# Side-chain changes in a minibinder against the SNAI' lectin domain

The surface this binder covers is a patch of short strands and loops, where a tryptophan, leucines and an isoleucine lie among charged and polar side chains. It belongs to the ricin B-type lectin domain of the ribosome-inactivating protein SNAI' from Sambucus nigra.

Target sequence: VEPLVTFIVGYEQMCLETNPGNNDVSLGDCSVKSASKVDQKWALYGDGTIRVNNDRSLCVTSEGKSSNEPIIILKCLGWANQRWVFNTDGTISNPDSKLVMHVDQNDVPLRKIILSHPSGTSNQQWIAS

Starting minibinder, 63 residues: GPKPGPDTVRMPARELIMLLYLSGNPADAERAELEYPPDEIIEVPEAEVERLLRERRERRARR

Structure prediction before any mutation:
């Protein structure tokens, strides 16, 4: 069964993206055509991993289980900090920590992604499209 | 005379493993994966943690 390949659109209609050289995730303008060096397509696997579409050995990973922990890209290791659920309320949660993906609005111009408590704010809203 | 205490940091093994990958030490990371369950609390020399954090910063800066 093939994983779903999708953009993940979030805060201010920007796309979750990674630069494969540095283990970071952030937001960038969604691009339908691109000379860009970033990856904005993700493979959503049945095991709950969100993987870089162009390198399916790499997983969206929280560094820890607490609020403010950074979300990064790391080798897929089958760990609980690499499992994610897309919820009907628009959040992406990590069941192990019970925290959600959150865009850190204080990190300008970087758009760092962290774990945070659910807050009902727009910087925790995501759409797989 | 006084004995110096151990200068170690307690952490789950997964934190060391992640730091080893992020600092550019994948062979050491792979060995640690085989040695420890990820939730096992381990004691890591503080100097080793500081070295790995420095290597991570340097690697990110060269990017």

The binder's first helix lies across the target's Ile72, Leu74 and Trp79. Its second helix forms a salt bridge with target Lys75, and its third with target Glu63.

All structures and effects on binding described here come from prediction, and none from a laboratory measurement. Each step alters the template, meaning the best design so far, and is compared with it.

## Step 1: R63Q

The binder's last residue, Arg63, rests against target Asn22 and is changed to glutamine. Predicted affinity rises, and R63Q enters the template. Gln63 only grazes target Gly21 and Asn22, so the contacts do not explain the gain.

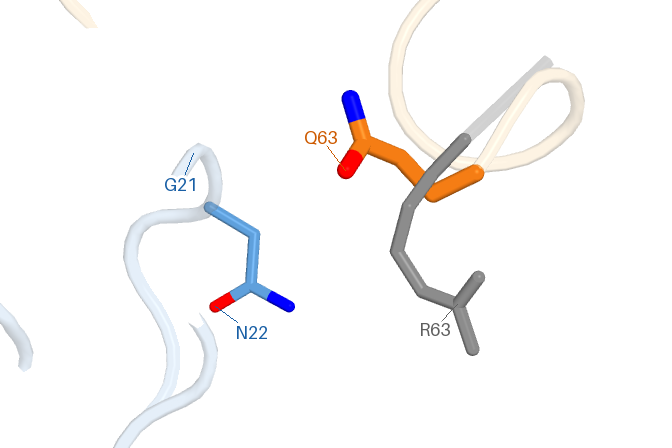
R63Q beside target Gly21 and Asn22, with the old side chain gray, the new one orange and target residues blue. The close-ups each come from a single predicted structure, whose polar contacts are dashed; the text counts only contacts that most of the models share.

## Step 2: R14Y/I17Y/P38L/R59S

Binder Arg14, Ile17 and Pro38 all touch target Trp79, while Arg59 hydrogen-bonds to target Asn23. The first two become tyrosine, the others leucine and serine. Predicted affinity falls sharply, and the template stands. The binder can no longer be placed reliably. Crowding around the tryptophan is plausible, but no single change can be blamed.

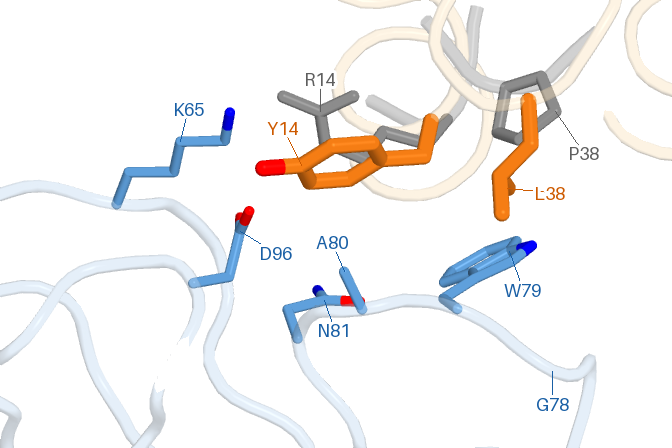
R14Y and P38L near target Lys65, Trp79 and Asn81.

## Step 3: M18I

Met18, on the binder's first helix, lies against target Glu63, Leu74 and Trp79. With isoleucine here, the design comes out ahead in the prediction and becomes the template. Ile18 keeps Glu63 and Trp79 but no longer reaches Leu74. A less flexible hydrophobic side chain may give up less freedom on binding.

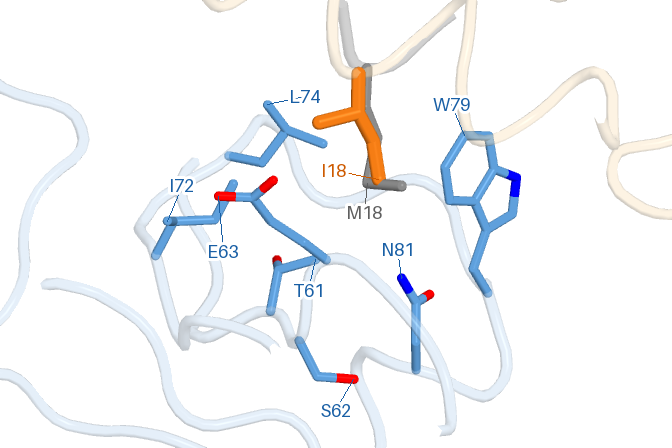
M18I among target Glu63, Leu74 and Trp79.

## Step 4: Q63H

Histidine replaces binder Gln63, which brushes target Gly21 and Asn22. Predicted affinity is essentially unchanged, so glutamine stays. His63 makes only a glancing contact with Asn22, suggesting that neither side chain offers much directly.

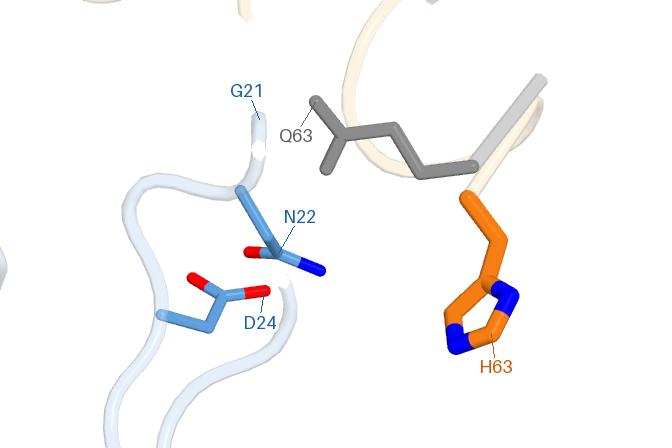
Q63H near target Gly21, Asn22 and Asp24.

## Step 5: E43Y

Glu43, on the binder's second strand, has no lasting contact with the target and becomes tyrosine. The predicted effect is negative, and the change is dropped. Tyr43 also stays off the target, while binder Gln63 gains a hydrogen bond to target Asn22. These contacts leave the loss unexplained.

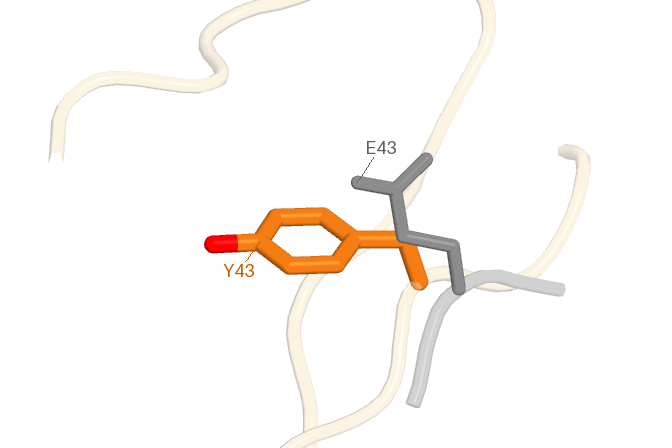
E43Y, with no target residue close enough to draw.

## Step 6: P12T/E33L/L34A/E40D

Of these binder residues, only Glu33 on the second helix engages the target, pairing with its Lys75 and touching its Leu77. The variant comes out level in the prediction, and the template stays. Leu33 trades the salt bridge for nonpolar contact with target Leu77 and Trp79, perhaps an even exchange. The other changed positions remain off the interface.

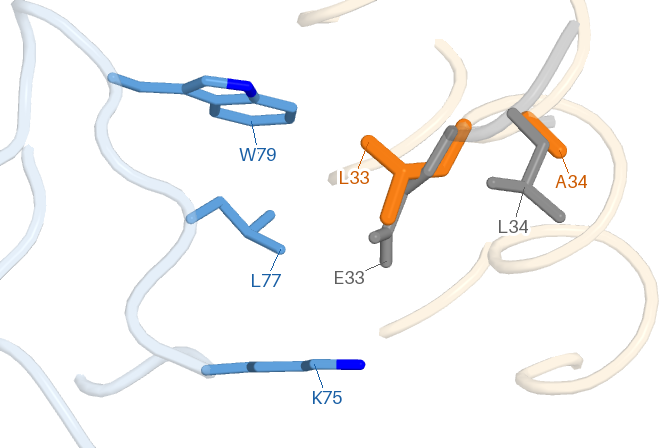
E33L and L34A with target Lys75, Leu77 and Trp79.

## Step 7: E30K

This change reverses the charge of binder Glu30, a second-helix residue just within reach of target Lys75. Predicted affinity drops steeply, so glutamate is retained. Lys30 finds no stable partner, and binder Arg59 loses its hydrogen bond to target Asn23. Repulsion from Lys75 is a likely cause, since charges act over a distance even where direct contact is slight.

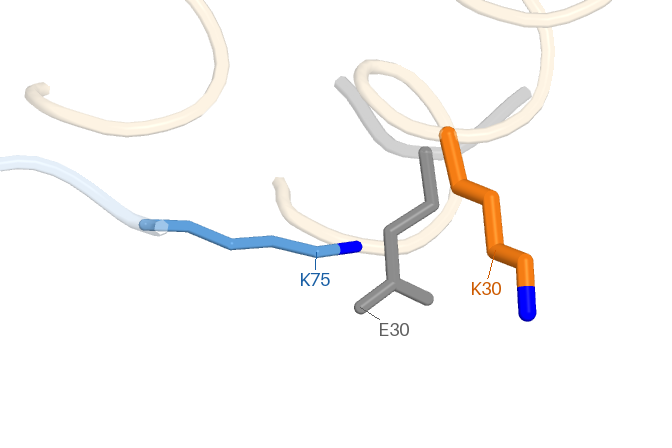
E30K near target Lys75.

## Step 8: I18Y/L22H/E33L/P38F

Binder Ile18 touches target Glu63 and Trp79, and binder Leu22 touches target Asn23 and Ile72. Both receive rings, Pro38 beside the tryptophan becomes phenylalanine, and Glu33, the partner of target Lys75, becomes leucine. The predicted effect is strongly negative, and nothing is kept. No dependable bound arrangement emerges, possibly because the added rings cannot fit between the two proteins.

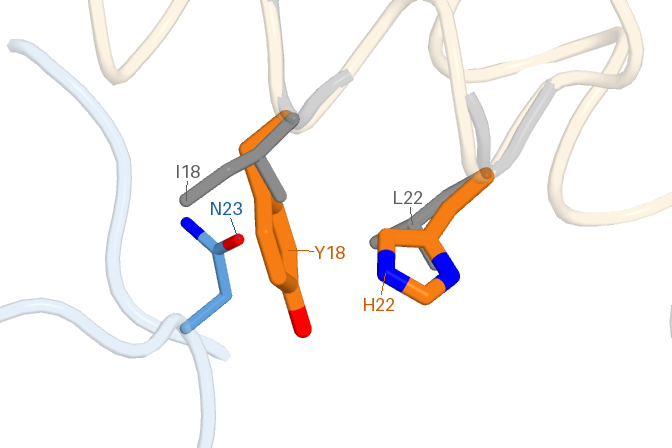
I18Y and L22H near target Asn23, with the old binder laid onto the new pose.

## Step 9: E33L

Here binder Glu33, which meets target Lys75 and Leu77, becomes leucine on its own. Predicted affinity holds steady, and the template keeps glutamate. Leu33 again lies against target Leu77 and Trp79, while binder Arg60 loses its salt bridge to target Asp24. As in step 6, nonpolar contact appears to make up for lost charge pairing.

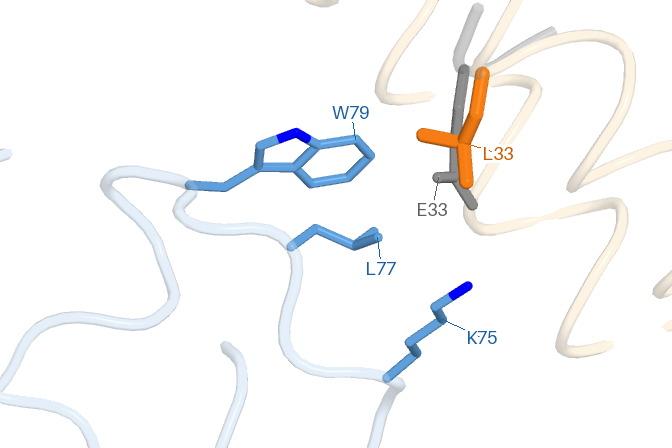
E33L beside target Lys75, Leu77 and Trp79.

## Step 10: V49Y

Val49 sits on the binder's third helix, clear of the target. Changing it to tyrosine is neutral in the prediction and is not carried forward. Tyr49 does not reach the target either, which probably explains why its bulk matters little.

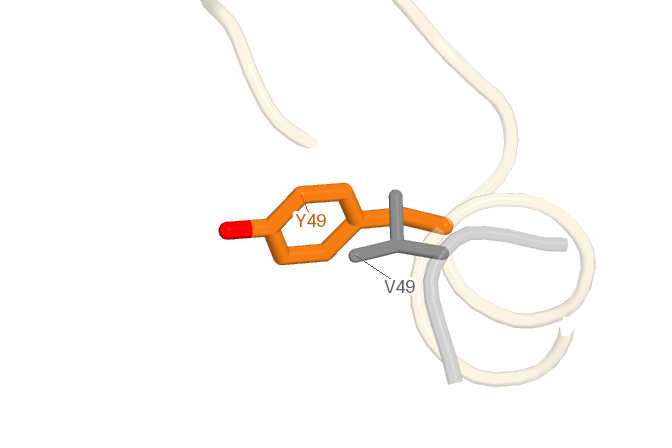
V49Y, with no target residue within drawing range.

## Step 11: R56T

Binder Arg56, on the third helix, forms a salt bridge with target Glu63. The threonine variant comes out behind in the prediction and is set aside. Thr56 makes no persistent contact, and the hydrogen bond from binder Arg59 to target Asn23 also disappears. The position seems to need arginine's reach and charge.

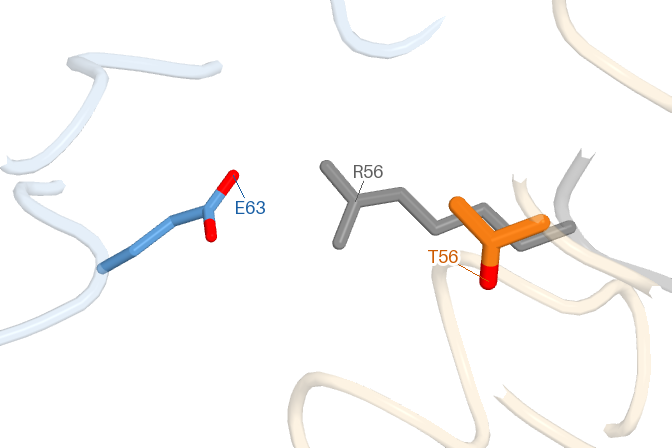
R56T near target Glu63.

## Step 12: I18Q

Polar glutamine replaces binder Ile18, which sits against target Glu63 and Trp79. Predicted affinity falls a long way, and isoleucine stays. Yet Gln18 looks well connected: it touches target Leu74 and Trp79 and hydrogen-bonds to target Asn81 and the backbone of Glu63. Burying an amide strips it of water, and the new bonds may not repay that cost.

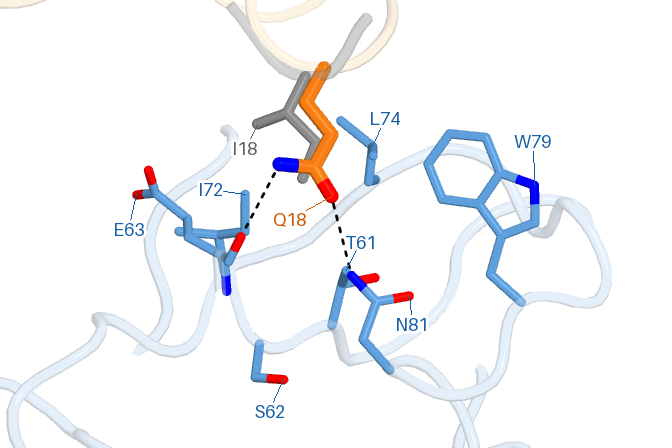
I18Q among target Glu63, Leu74, Trp79 and Asn81.

## Step 13: I18Q/E33L/E40D/Q63R

The same change at binder Ile18 now comes with changes to Glu33 (paired with target Lys75), Glu40 (off the interface) and Gln63 (skimming target Gly21 and Asn22). The predicted effect is negative, leaving the template in place. Gln18 and Leu33 repeat their earlier contacts. Arg63 hydrogen-bonds to target Asn23 and pairs with target Asp24, which binder Arg60 releases. The loss is milder than with I18Q alone, but no one companion can be credited.

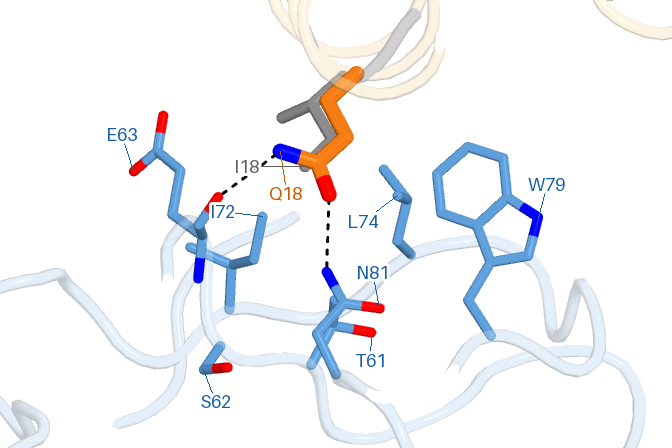
I18Q in the combined variant, with target Glu63, Leu74, Trp79 and Asn81.

## Step 14: R14M/E15K/I18M/Y21I

All four changes lie on the binder's first helix. Arg14 touches target Trp79, Glu15 has no regular partner, Ile18 meets target Glu63 and Trp79, and Tyr21 leans on target Leu74. Predicted affinity rises, and all four pass into the template.

Met14 now contacts target Trp79 and Asn81. Lys15 forms a salt bridge with target Glu69 and a hydrogen bond to the backbone of target Glu63. Met18 regains target Leu74, and Ile21 lies against target Leu74 and Lys75. In effect, a positive charge moves from position 14, near target Lys65, to position 15, where it faces an acid. That may drive the gain, although this step isolates nothing. In particular, it does not overturn step 3, where isoleucine outranks methionine at position 18.

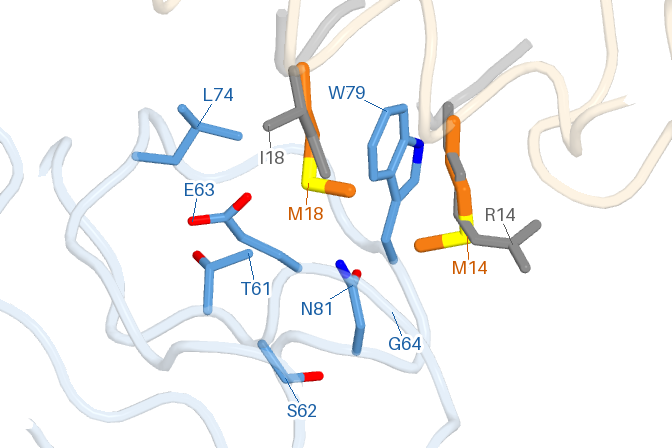
I18M and R14M with target Glu63, Leu74, Trp79 and Asn81.

## Step 15: L22F

Binder Leu22 nestles against target Asn23, Ile72 and Leu74. With phenylalanine there, predicted affinity falls, so leucine remains. Phe22 touches the same residues, but binder Met14 loses target Asn81, Ile21 loses target Lys75, and Arg56 loses its bridge to target Glu63. The larger ring may nudge the binder out of position.

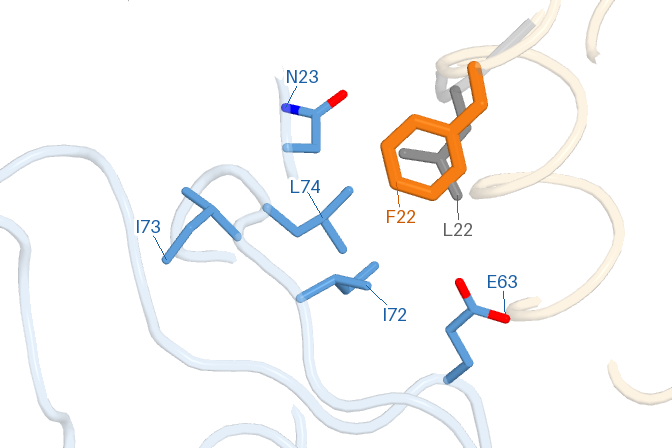
L22F against target Asn23, Ile72 and Leu74.

## Step 16: M14R/L16Y/P26E/E33L

Binder Met14 touches target Trp79 and Asn81, and Glu33 pairs with target Lys75, whereas binder Leu16 and Pro26 lack stable contacts. The combination comes out behind in the prediction and is not adopted. Glu26 picks up a salt bridge with target Lys75, and Leu33 touches target Trp79. However, Arg14 sits against the like-charged target Lys65, and binder Lys15 loses both its polar contacts, which may outweigh the additions.

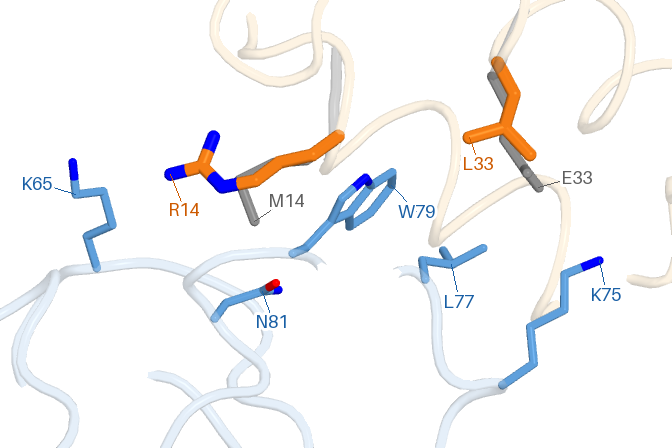
M14R and E33L with target Lys65, Lys75 and Trp79.

## Step 17: K15N

Binder Lys15, linked to target Glu69 and the backbone of target Glu63, becomes a shorter, neutral asparagine. The predicted effect is large and negative, and lysine stays. Asn15 holds neither contact. Because this change stands alone, it is good evidence that the lysine's length and charge support the modelled interface.

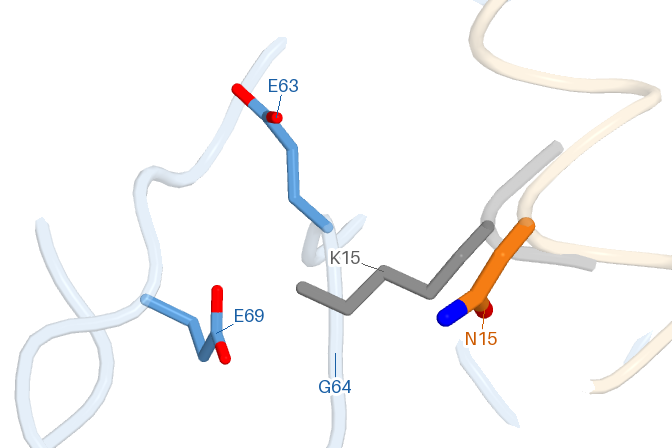
K15N near target Glu63, Gly64 and Glu69.

## Step 18: M14R/I21L/E33V/Q63R

In the template, Met14 meets target Trp79 and Asn81, Ile21 meets target Leu74 and Lys75, Glu33 pairs with that lysine, and Gln63 touches target Asn22. Changing all four lowers predicted affinity greatly, and none is kept. Arg14 again approaches target Lys65, and binder Lys15 again loses its partners, suggesting the same conflict as in step 16. Leu21 retains only target Leu74, Val33 scarcely reaches target Leu77, and Arg63 hydrogen-bonds to the backbone of target Gly21. Any of these may share in the loss.

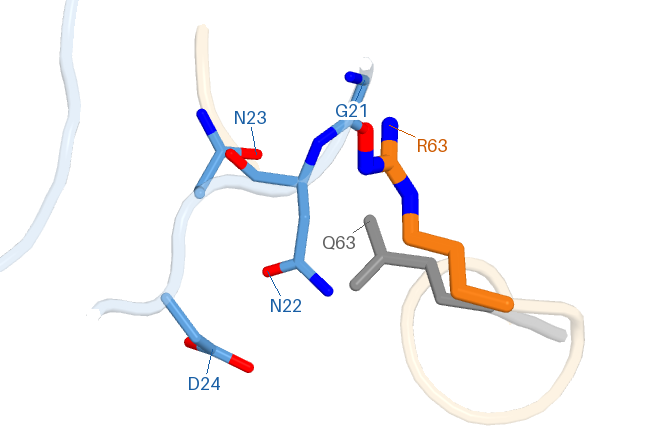
Q63R beside target Gly21, Asn22, Asn23 and Asp24.

## Step 19: M14F/I17Y/P38F/R60Y

Binder Met14, Ile17 and Pro38 surround target Trp79, and Arg60 pairs with target Asp24. All become aromatic. The variant comes out far behind in the prediction, and the template is unchanged. Its placement is too uncertain for contacts to be read. As in steps 2 and 8, extra bulk around the tryptophan is a reasonable suspect.

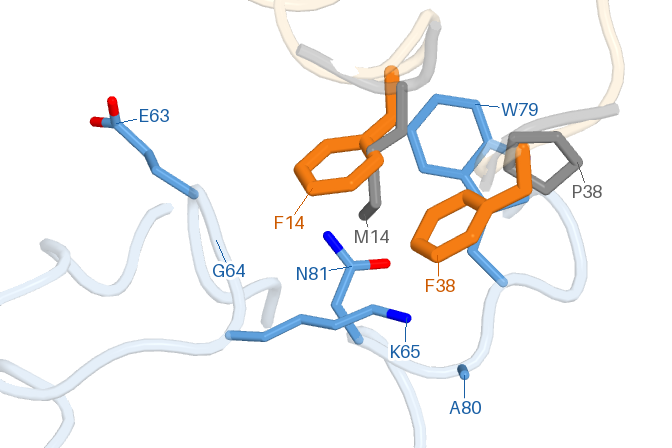
M14F and P38F near target Lys65, Trp79 and Asn81.

## The best design: R14M/E15K/Y21I/R63Q

The template from step 14 ranks highest, with predicted affinity far above the start and a confidently modelled interface. Position 18 is back to its starting methionine.

Final sequence: GPKPGPDTVRMPAMKLIMLLILSGNPADAERAELEYPPDEIIEVPEAEVERLLRERRERRARQ

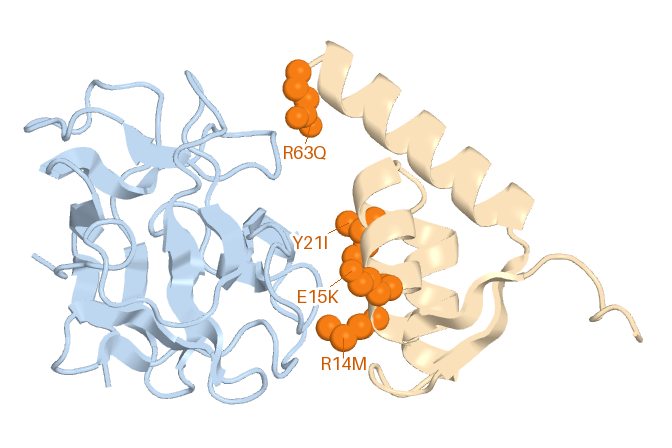
The whole final complex, with the target pale blue, the binder pale orange and side chains that differ from the start as orange spheres.

## What this target wants from a binder

The predictions favor a first helix that presents medium-sized hydrophobic side chains. Binder Met14, Ile17 and Met18, helped by Pro38, gather around target Trp79, while Ile21 and Leu22 extend the contact to target Leu74 and Ile72. Isoleucine also suits position 18.

Around this core, the predictions favor complementary charges: binder Lys15 toward target Glu69, Arg56 toward target Glu63, and Glu30 near target Lys75, each supported by a single change. Binder Asp39 and Arg60 pair with target Lys65 and Asp24 respectively, though neither is tested alone. Position 33 accepts glutamate or leucine, and position 63 does better with glutamine or histidine than with arginine.

The predictions disfavor glutamine at binder position 18, phenylalanine at 22, lysine at 30, short neutral residues at 15 or 56 and, for unclear reasons, tyrosine at 43. On the evidence of combined changes only, they also disfavor arginine at 14 and clusters of bulky rings around the target's Trp79.